The target was ribosomal protein S18 acetylase RimI from Bacteroidota.

Target sequence: MILTQVTPGDLKTLQLLASETFADTYAALNTPENMERYLEEKFNDGQLHRELTDPNSFFYFVSEGDEILGYLKLNTGASQTEPQDPRAVELERIYIRKEHQGRQLGVVLFEKAVEVARELNAPYLWLGVWEENPKAYRFYQRMGLVPFDSHVFKLGDDEQTDILMKMEL

Starting antibody Fv, numbered sequentially along each chain: VH: EVQLQQSGAELVRAGSSVKMSCKASGYTFTVNKINWVKQRPGQGLEWIGYIFTKTGSAKYNEKFKGKTTLTVDKSSSTAYMQLRSLTSEDSAVYFCARRVPSTRGEIKDYWGQGTTLTVSS VL: DIQMTQTTSSLSASLGDRVTISCRASQDAALLVNWYQQKPDGTVKLLIYYTDNLASGVPSRFSGSGSGTDYSLTISNLEQEDIATYFCQQSQGGRWTFGGGTKLEIK

All structures and effects on binding came from computational prediction, and none was measured.

## Design 1

VH V31K with VL L31D rendered the antibody a more potent predicted binder than the starting sequence. In CDR-H1, valine had rested against target S150, whereas lysine formed a salt bridge with target D149. In CDR-L1, leucine had lain against target P134 and R138, and aspartate now paired with that arginine. Each mutation placed an opposite charge beside a charged target residue, which probably explained the gain, although their contributions were not separated. This became the parent sequence.

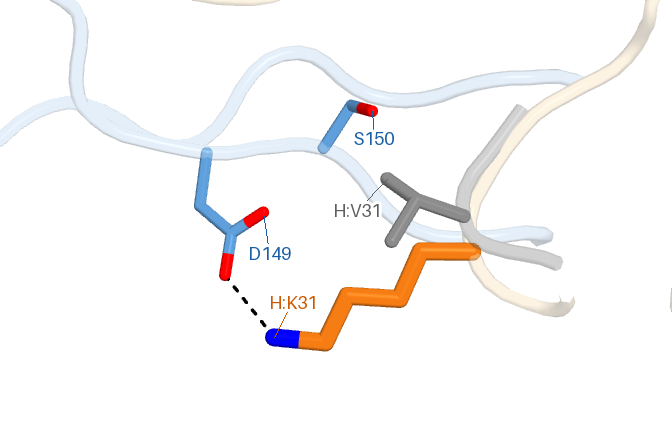
VH V31K beside target D149 and S150, with the old side chain in gray, the new one in orange and target residues in blue. Only one of the repeated predictions is pictured each time, with dashes for its possible hydrogen bonds; only those that persist from model to model count as bonds in the text.

## Design 2

With VH Y27I/F52I/G105L and VL D52L, the modelled complex seemed more loosely bound. VH F52 in CDR-H2 had covered target V152, E159 and Q160, but isoleucine reached only E159. VL L52 in CDR-L2 still touched target R138 but could not replace the aspartate's salt bridge. VH L105 settled against target V146, while VH position 27 made no lasting contact either way. Losing the ring and the charge pair were the likeliest costs. The parent sequence was kept.

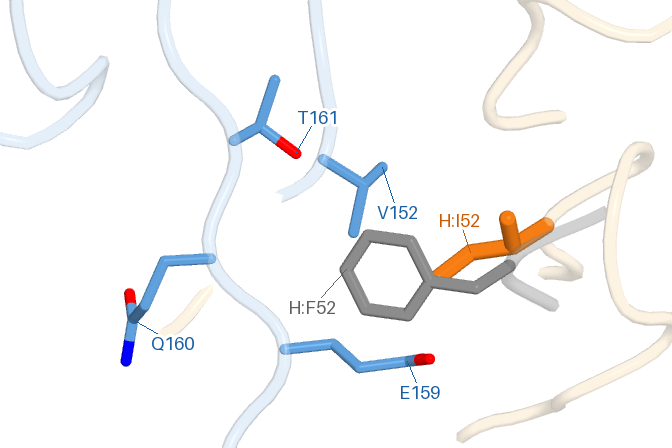
VH F52I with target V152, E159, Q160 and T161.

## Design 3

The variant carrying VH N32Q and VL L32I/Y49G/D52P was predicted to be a far worse binder than the parent sequence. It could not be placed reliably on the target, so only the old contacts were informative. VH N32 had hydrogen-bonded to target S150, and VL L32 had sat against target E132 and P134. Framework residue VL Y49 had leaned on and hydrogen-bonded to target Y137, while VL D52 had paired with target R138. Removing the ring and the acid may have undermined the hold on this target helix, and proline may have distorted CDR-L2. The mutations were dropped.

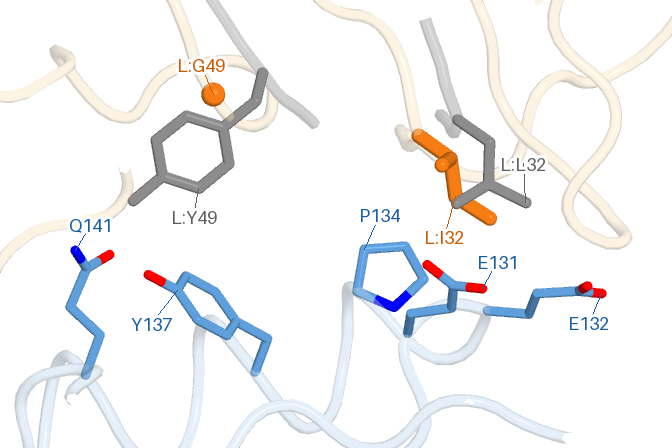
VL L32I/Y49G with target E131, E132, P134, Y137 and Q141.

## Design 4

Once VH F52Y and VL N53L were in the sequence, predicted affinity was higher. Tyrosine preserved the ring's contacts with target V152, E159 and Q160, and added hydrogen bonds to target T161 and the E159 backbone. In CDR-L2, leucine gave up the asparagine's hydrogen bond to target Q141 and instead nestled against target Y137 and Q141. The added hydroxyl, the extra nonpolar surface on the helix, or both could have helped. Both mutations joined the parent sequence.

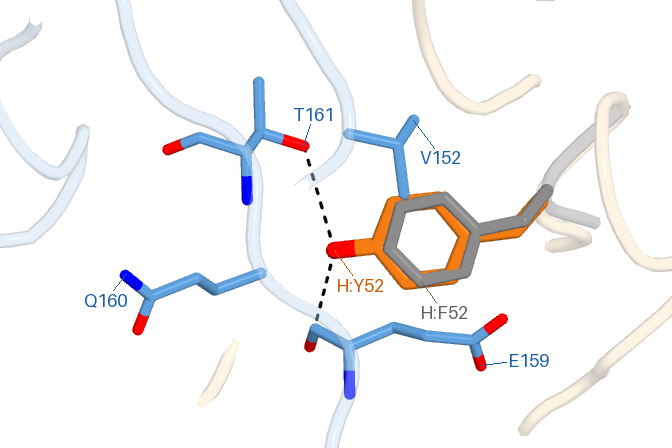
VH F52Y with target V152, E159, Q160 and T161.

## Design 5

VH N32D with VL L32S/D52Y/S91G made the antibody less potent at binding in the prediction. VH D32 lost the hydrogen bond to target S150, and the small VL S32 only grazed target E132 and P134, which leucine had covered. VL Y52 hydrogen-bonded to target R138 but offered no countercharge. VL position 91 stayed at the fringe of target E132. New contacts from VL Y50 to target I163 and VL L53 to target R138 apparently did not offset the losses, and the parent sequence stood.

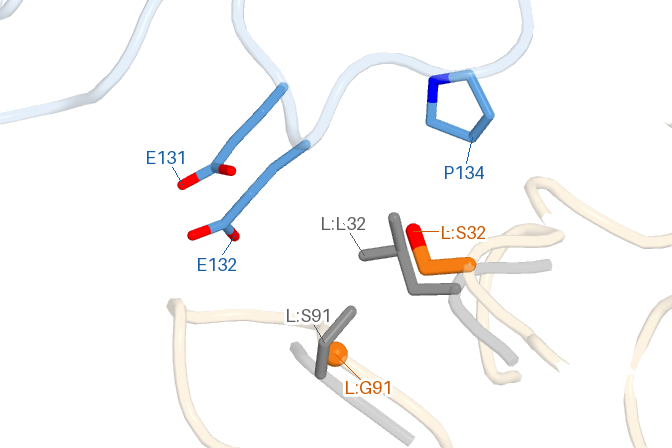
VL L32S/S91G with target E131, E132 and P134.

## Design 6

With VH K33H/S57Y, the predicted complex appeared more loosely bound. In CDR-H1, histidine touched target V152 in place of the lysine's salt bridge to target E131. In CDR-H2, tyrosine lay against target E159 without the serine's hydrogen bond. VH K59 and R99 picked up salt bridges to target D158 and E131, respectively, but VH Y52 lost target Q160 and T161. The new rings seemed to rearrange this polar region unfavorably, and neither was retained.

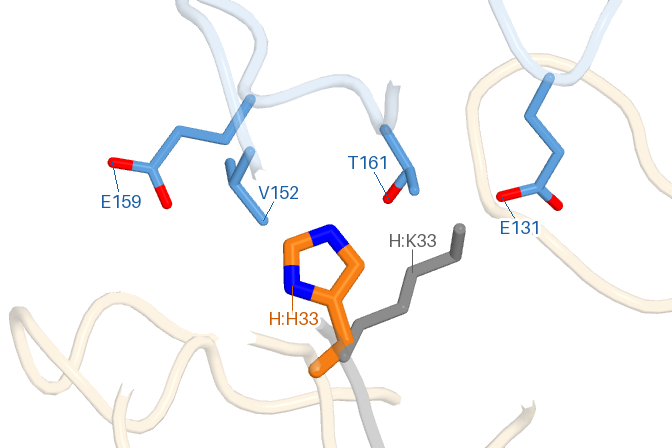
VH K33H with target E131, V152, E159 and T161.

## Design 7

The VL D31T/Y49E/Y50S/G93N variant was computed to be a much poorer binder than the parent sequence and had no dependable bound structure. In the parent sequence, VL Y50 of CDR-L2 had lain across target E131, P134 and Y137 and hydrogen-bonded to the E131 backbone, with VL Y49 also on target Y137. VL D31 had paired with target R138, and the VL G93 backbone had bonded to target E132. Stripping the adjacent aromatic rings was a plausible cause, though it was not isolated. Nothing was carried forward.

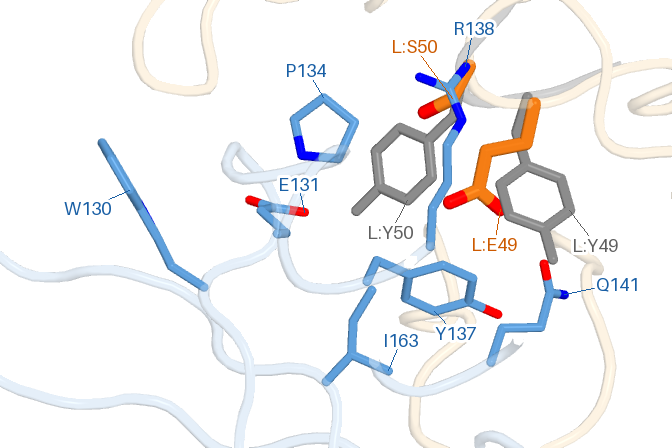
VL Y49E/Y50S laid onto the parent sequence's pose, with target residues including E131, P134, Y137 and R138.

## Design 8

Once VH S57D and VL Y49G were introduced, expected affinity was far lower. VH S57 had hydrogen-bonded to target E159, and aspartate put a negative charge beside that carboxylate. Glycine at VL position 49 left no stable contact where tyrosine had engaged target Y137. VH K33 also traded its salt bridge with target E131 for a bond to the target E159 backbone. Repulsion on the VH side and a gap on the VL side probably compounded each other. The parent sequence was unchanged.

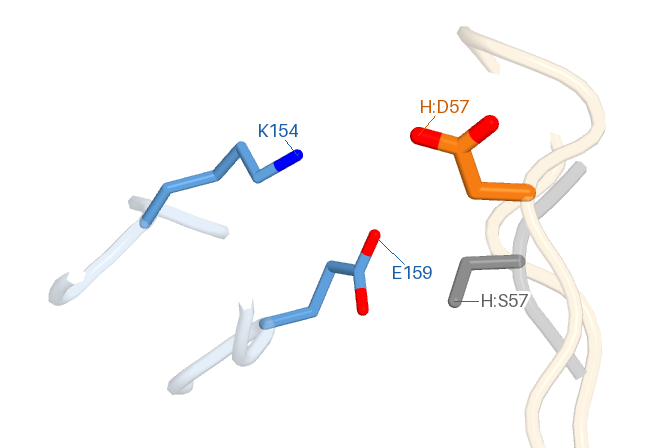
VH S57D with target K154 and E159.

## Design 9

VH T55H with VL Y50R rendered the antibody a far less potent predicted binder, and no trustworthy arrangement of the complex emerged. VH T55 in CDR-H2 had hydrogen-bonded to target E159, while VL Y50 had covered target E131, P134 and Y137. A flexible, charged arginine was probably a poor substitute for a ring on the proline and tyrosine surface, especially near target R138, but the histidine could also have contributed. Both were discarded.

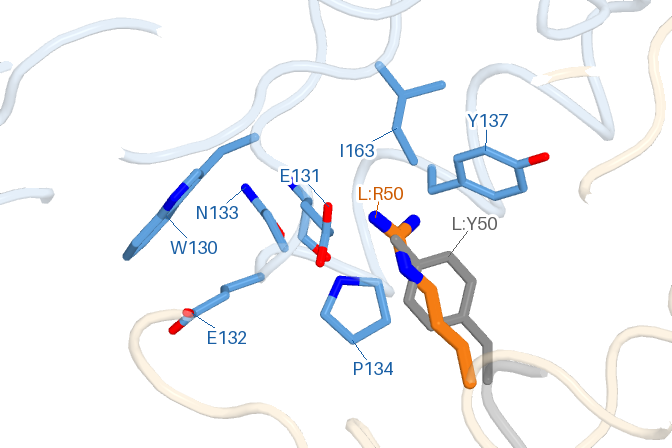
VL Y50R with target residues including E131, P134, Y137 and I163.

## Design 10

With VL Y49M/G94A, the computed complex seemed less tightly bound. Methionine still leaned on target Y137 but lacked the tyrosine's hydrogen bond. In CDR-L3, alanine preserved the glycine's backbone bond to target E132. Farther away, VH K33 shifted from target E131 to E159, and VH Y52 lost target Q160 and T161. Nonpolar contact alone seemed insufficient at VL position 49, although a cost from alanine was not excluded. The parent sequence was kept.

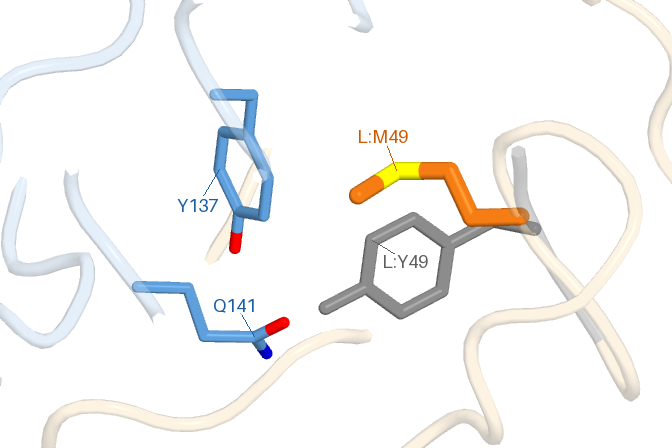
VL Y49M with target Y137 and Q141.

## Design 11

The variant with VH K108T and VL T51V/Q92R/G93N was predicted to be a better binder than the parent sequence. Contacts at these positions hardly changed: VH T108 stayed off the interface, VL V51 and R92 only brushed target R138 and E132, respectively, and VL N93 kept the backbone bond to target E132. VH K33 moved from target E131 to V152 and E159, and VH Y52 lost target Q160 and T161, but similar shifts had accompanied poorer designs. The contacts therefore did not explain the gain. All four mutations entered the parent sequence.

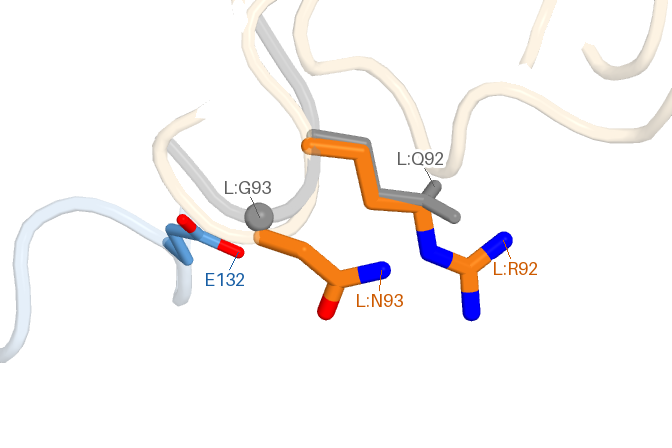
VL Q92R/G93N with target E132.

## Design 12

Once VH Y52K and VL S91K were in place, modelled affinity was lower. VH K52 exchanged the ring's contact with target V152 for a salt bridge to target E159. VL K91 in CDR-L3 paired with target E131, where serine had only skimmed target E132. VH K33 returned to target E131 and let go of V152 and E159. The new charge pairs may not have repaid the cost of desolvating the lysines and uncovering target V152. Neither mutation was kept.

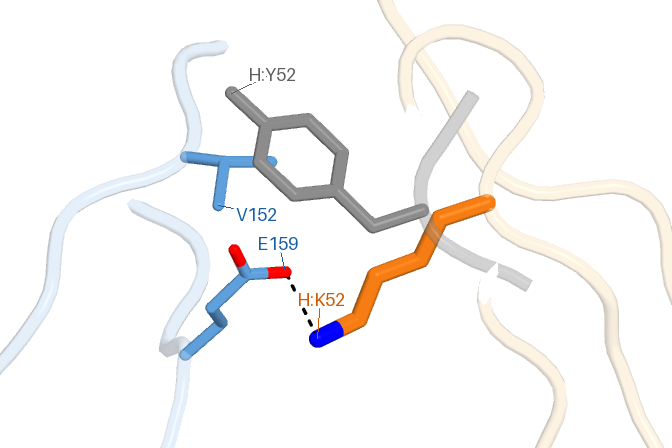
VH Y52K with target V152 and E159.

## Design 13

VH G105L with VL D52E left the antibody less potent in predicted binding. In CDR-H3, leucine pressed against target V146, which glycine had scarcely reached, while nearby VH I107 moved from target P147 to Y137. Glutamate maintained the salt bridge to target R138, but neighboring VL L53 lost target Q141. Either larger side chain may have displaced a well-seated neighbor. The parent sequence stood.

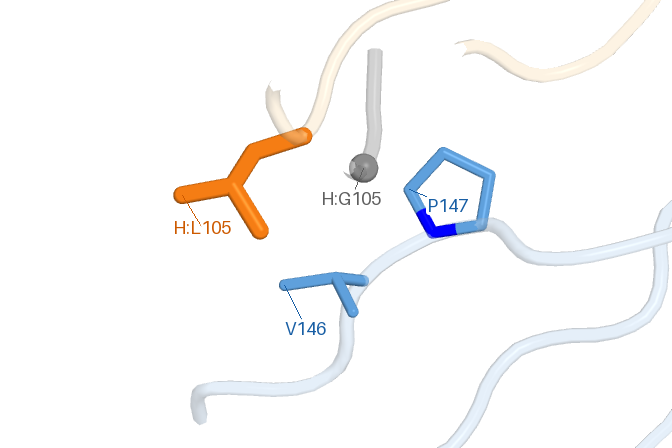
VH G105L with target V146 and P147.

## Design 14

With VH P101V and VL N93K, the modelled complex seemed about as tightly bound as before. Valine in CDR-H3 covered target P147, F148 and D149 as proline had, and lysine kept the backbone bond to target E132. A new backbone bond between VH G105 and target P147 may have balanced the loss of contacts from VH N32 to target S150 and VL Y49 to target Y137. The mutations were not adopted.

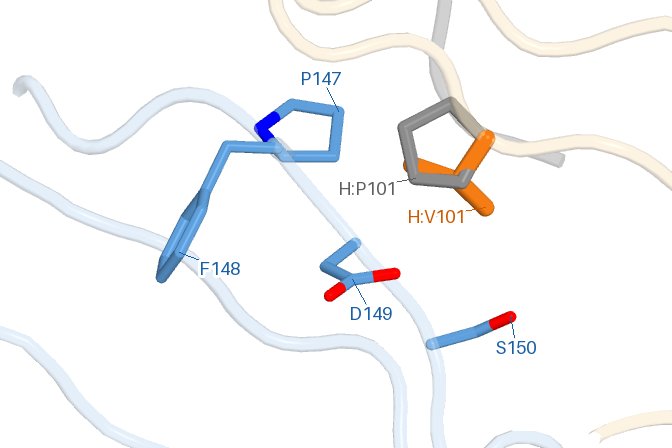
VH P101V with target P147, F148, D149 and S150.

## Final sequence and interface

Design 11 was the best overall and was predicted to bind far better than the start. It carried VH V31K/F52Y/K108T and VL L31D/T51V/N53L/Q92R/G93N.

Final sequence: VH: EVQLQQSGAELVRAGSSVKMSCKASGYTFTKNKINWVKQRPGQGLEWIGYIYTKTGSAKYNEKFKGKTTLTVDKSSSTAYMQLRSLTSEDSAVYFCARRVPSTRGEITDYWGQGTTLTVSS VL: DIQMTQTTSSLSASLGDRVTISCRASQDAADLVNWYQQKPDGTVKLLIYYVDLLASGVPSRFSGSGSGTDYSLTISNLEQEDIATYFCQQSRNGRWTFGGGTKLEIK

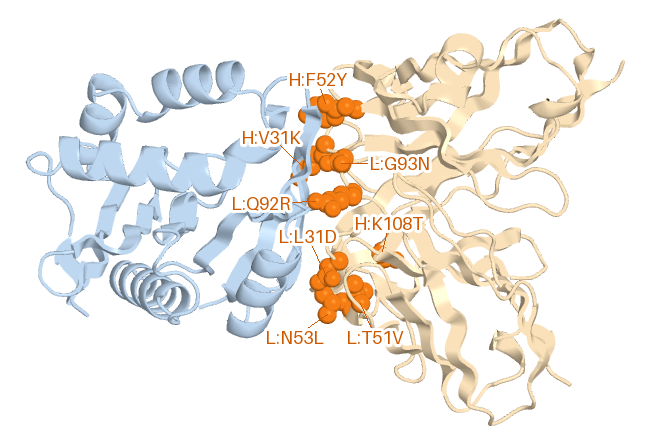
The final complex, with the target in pale blue, the binder in pale orange and side chains that differ from the start as orange spheres.

On the target helix spanning P134 to Q141, the predictions favored tyrosines at VL 49 and 50, leucines at VL 32 and 53, and a short acid at VL 52 facing target R138. VL D31 was retained, although it ended against target P134 without its earlier salt bridge. VL positions 93 and 94 held target E132 through their backbones, and position 93 kept this bond as glycine, asparagine or lysine.

On the target strands, the predictions favored a positive charge at VH 31 opposite target D149, lysine at VH 33 and an aromatic ring at VH 52 over target V152. Neutral hydrogen-bonding groups suited the polar sites, with VH N32 on target S150 and VH Y50 and S57 on target E159. Nonpolar side chains at VH 101 and 107 covered target P147.

The predictions disfavored designs that replaced VL Y49 or Y50, placed an acid beside target E159, enlarged VH G105 or traded aromatic contact for extra salt bridges. Because every design combined mutations, these preferences at individual positions remained inferences.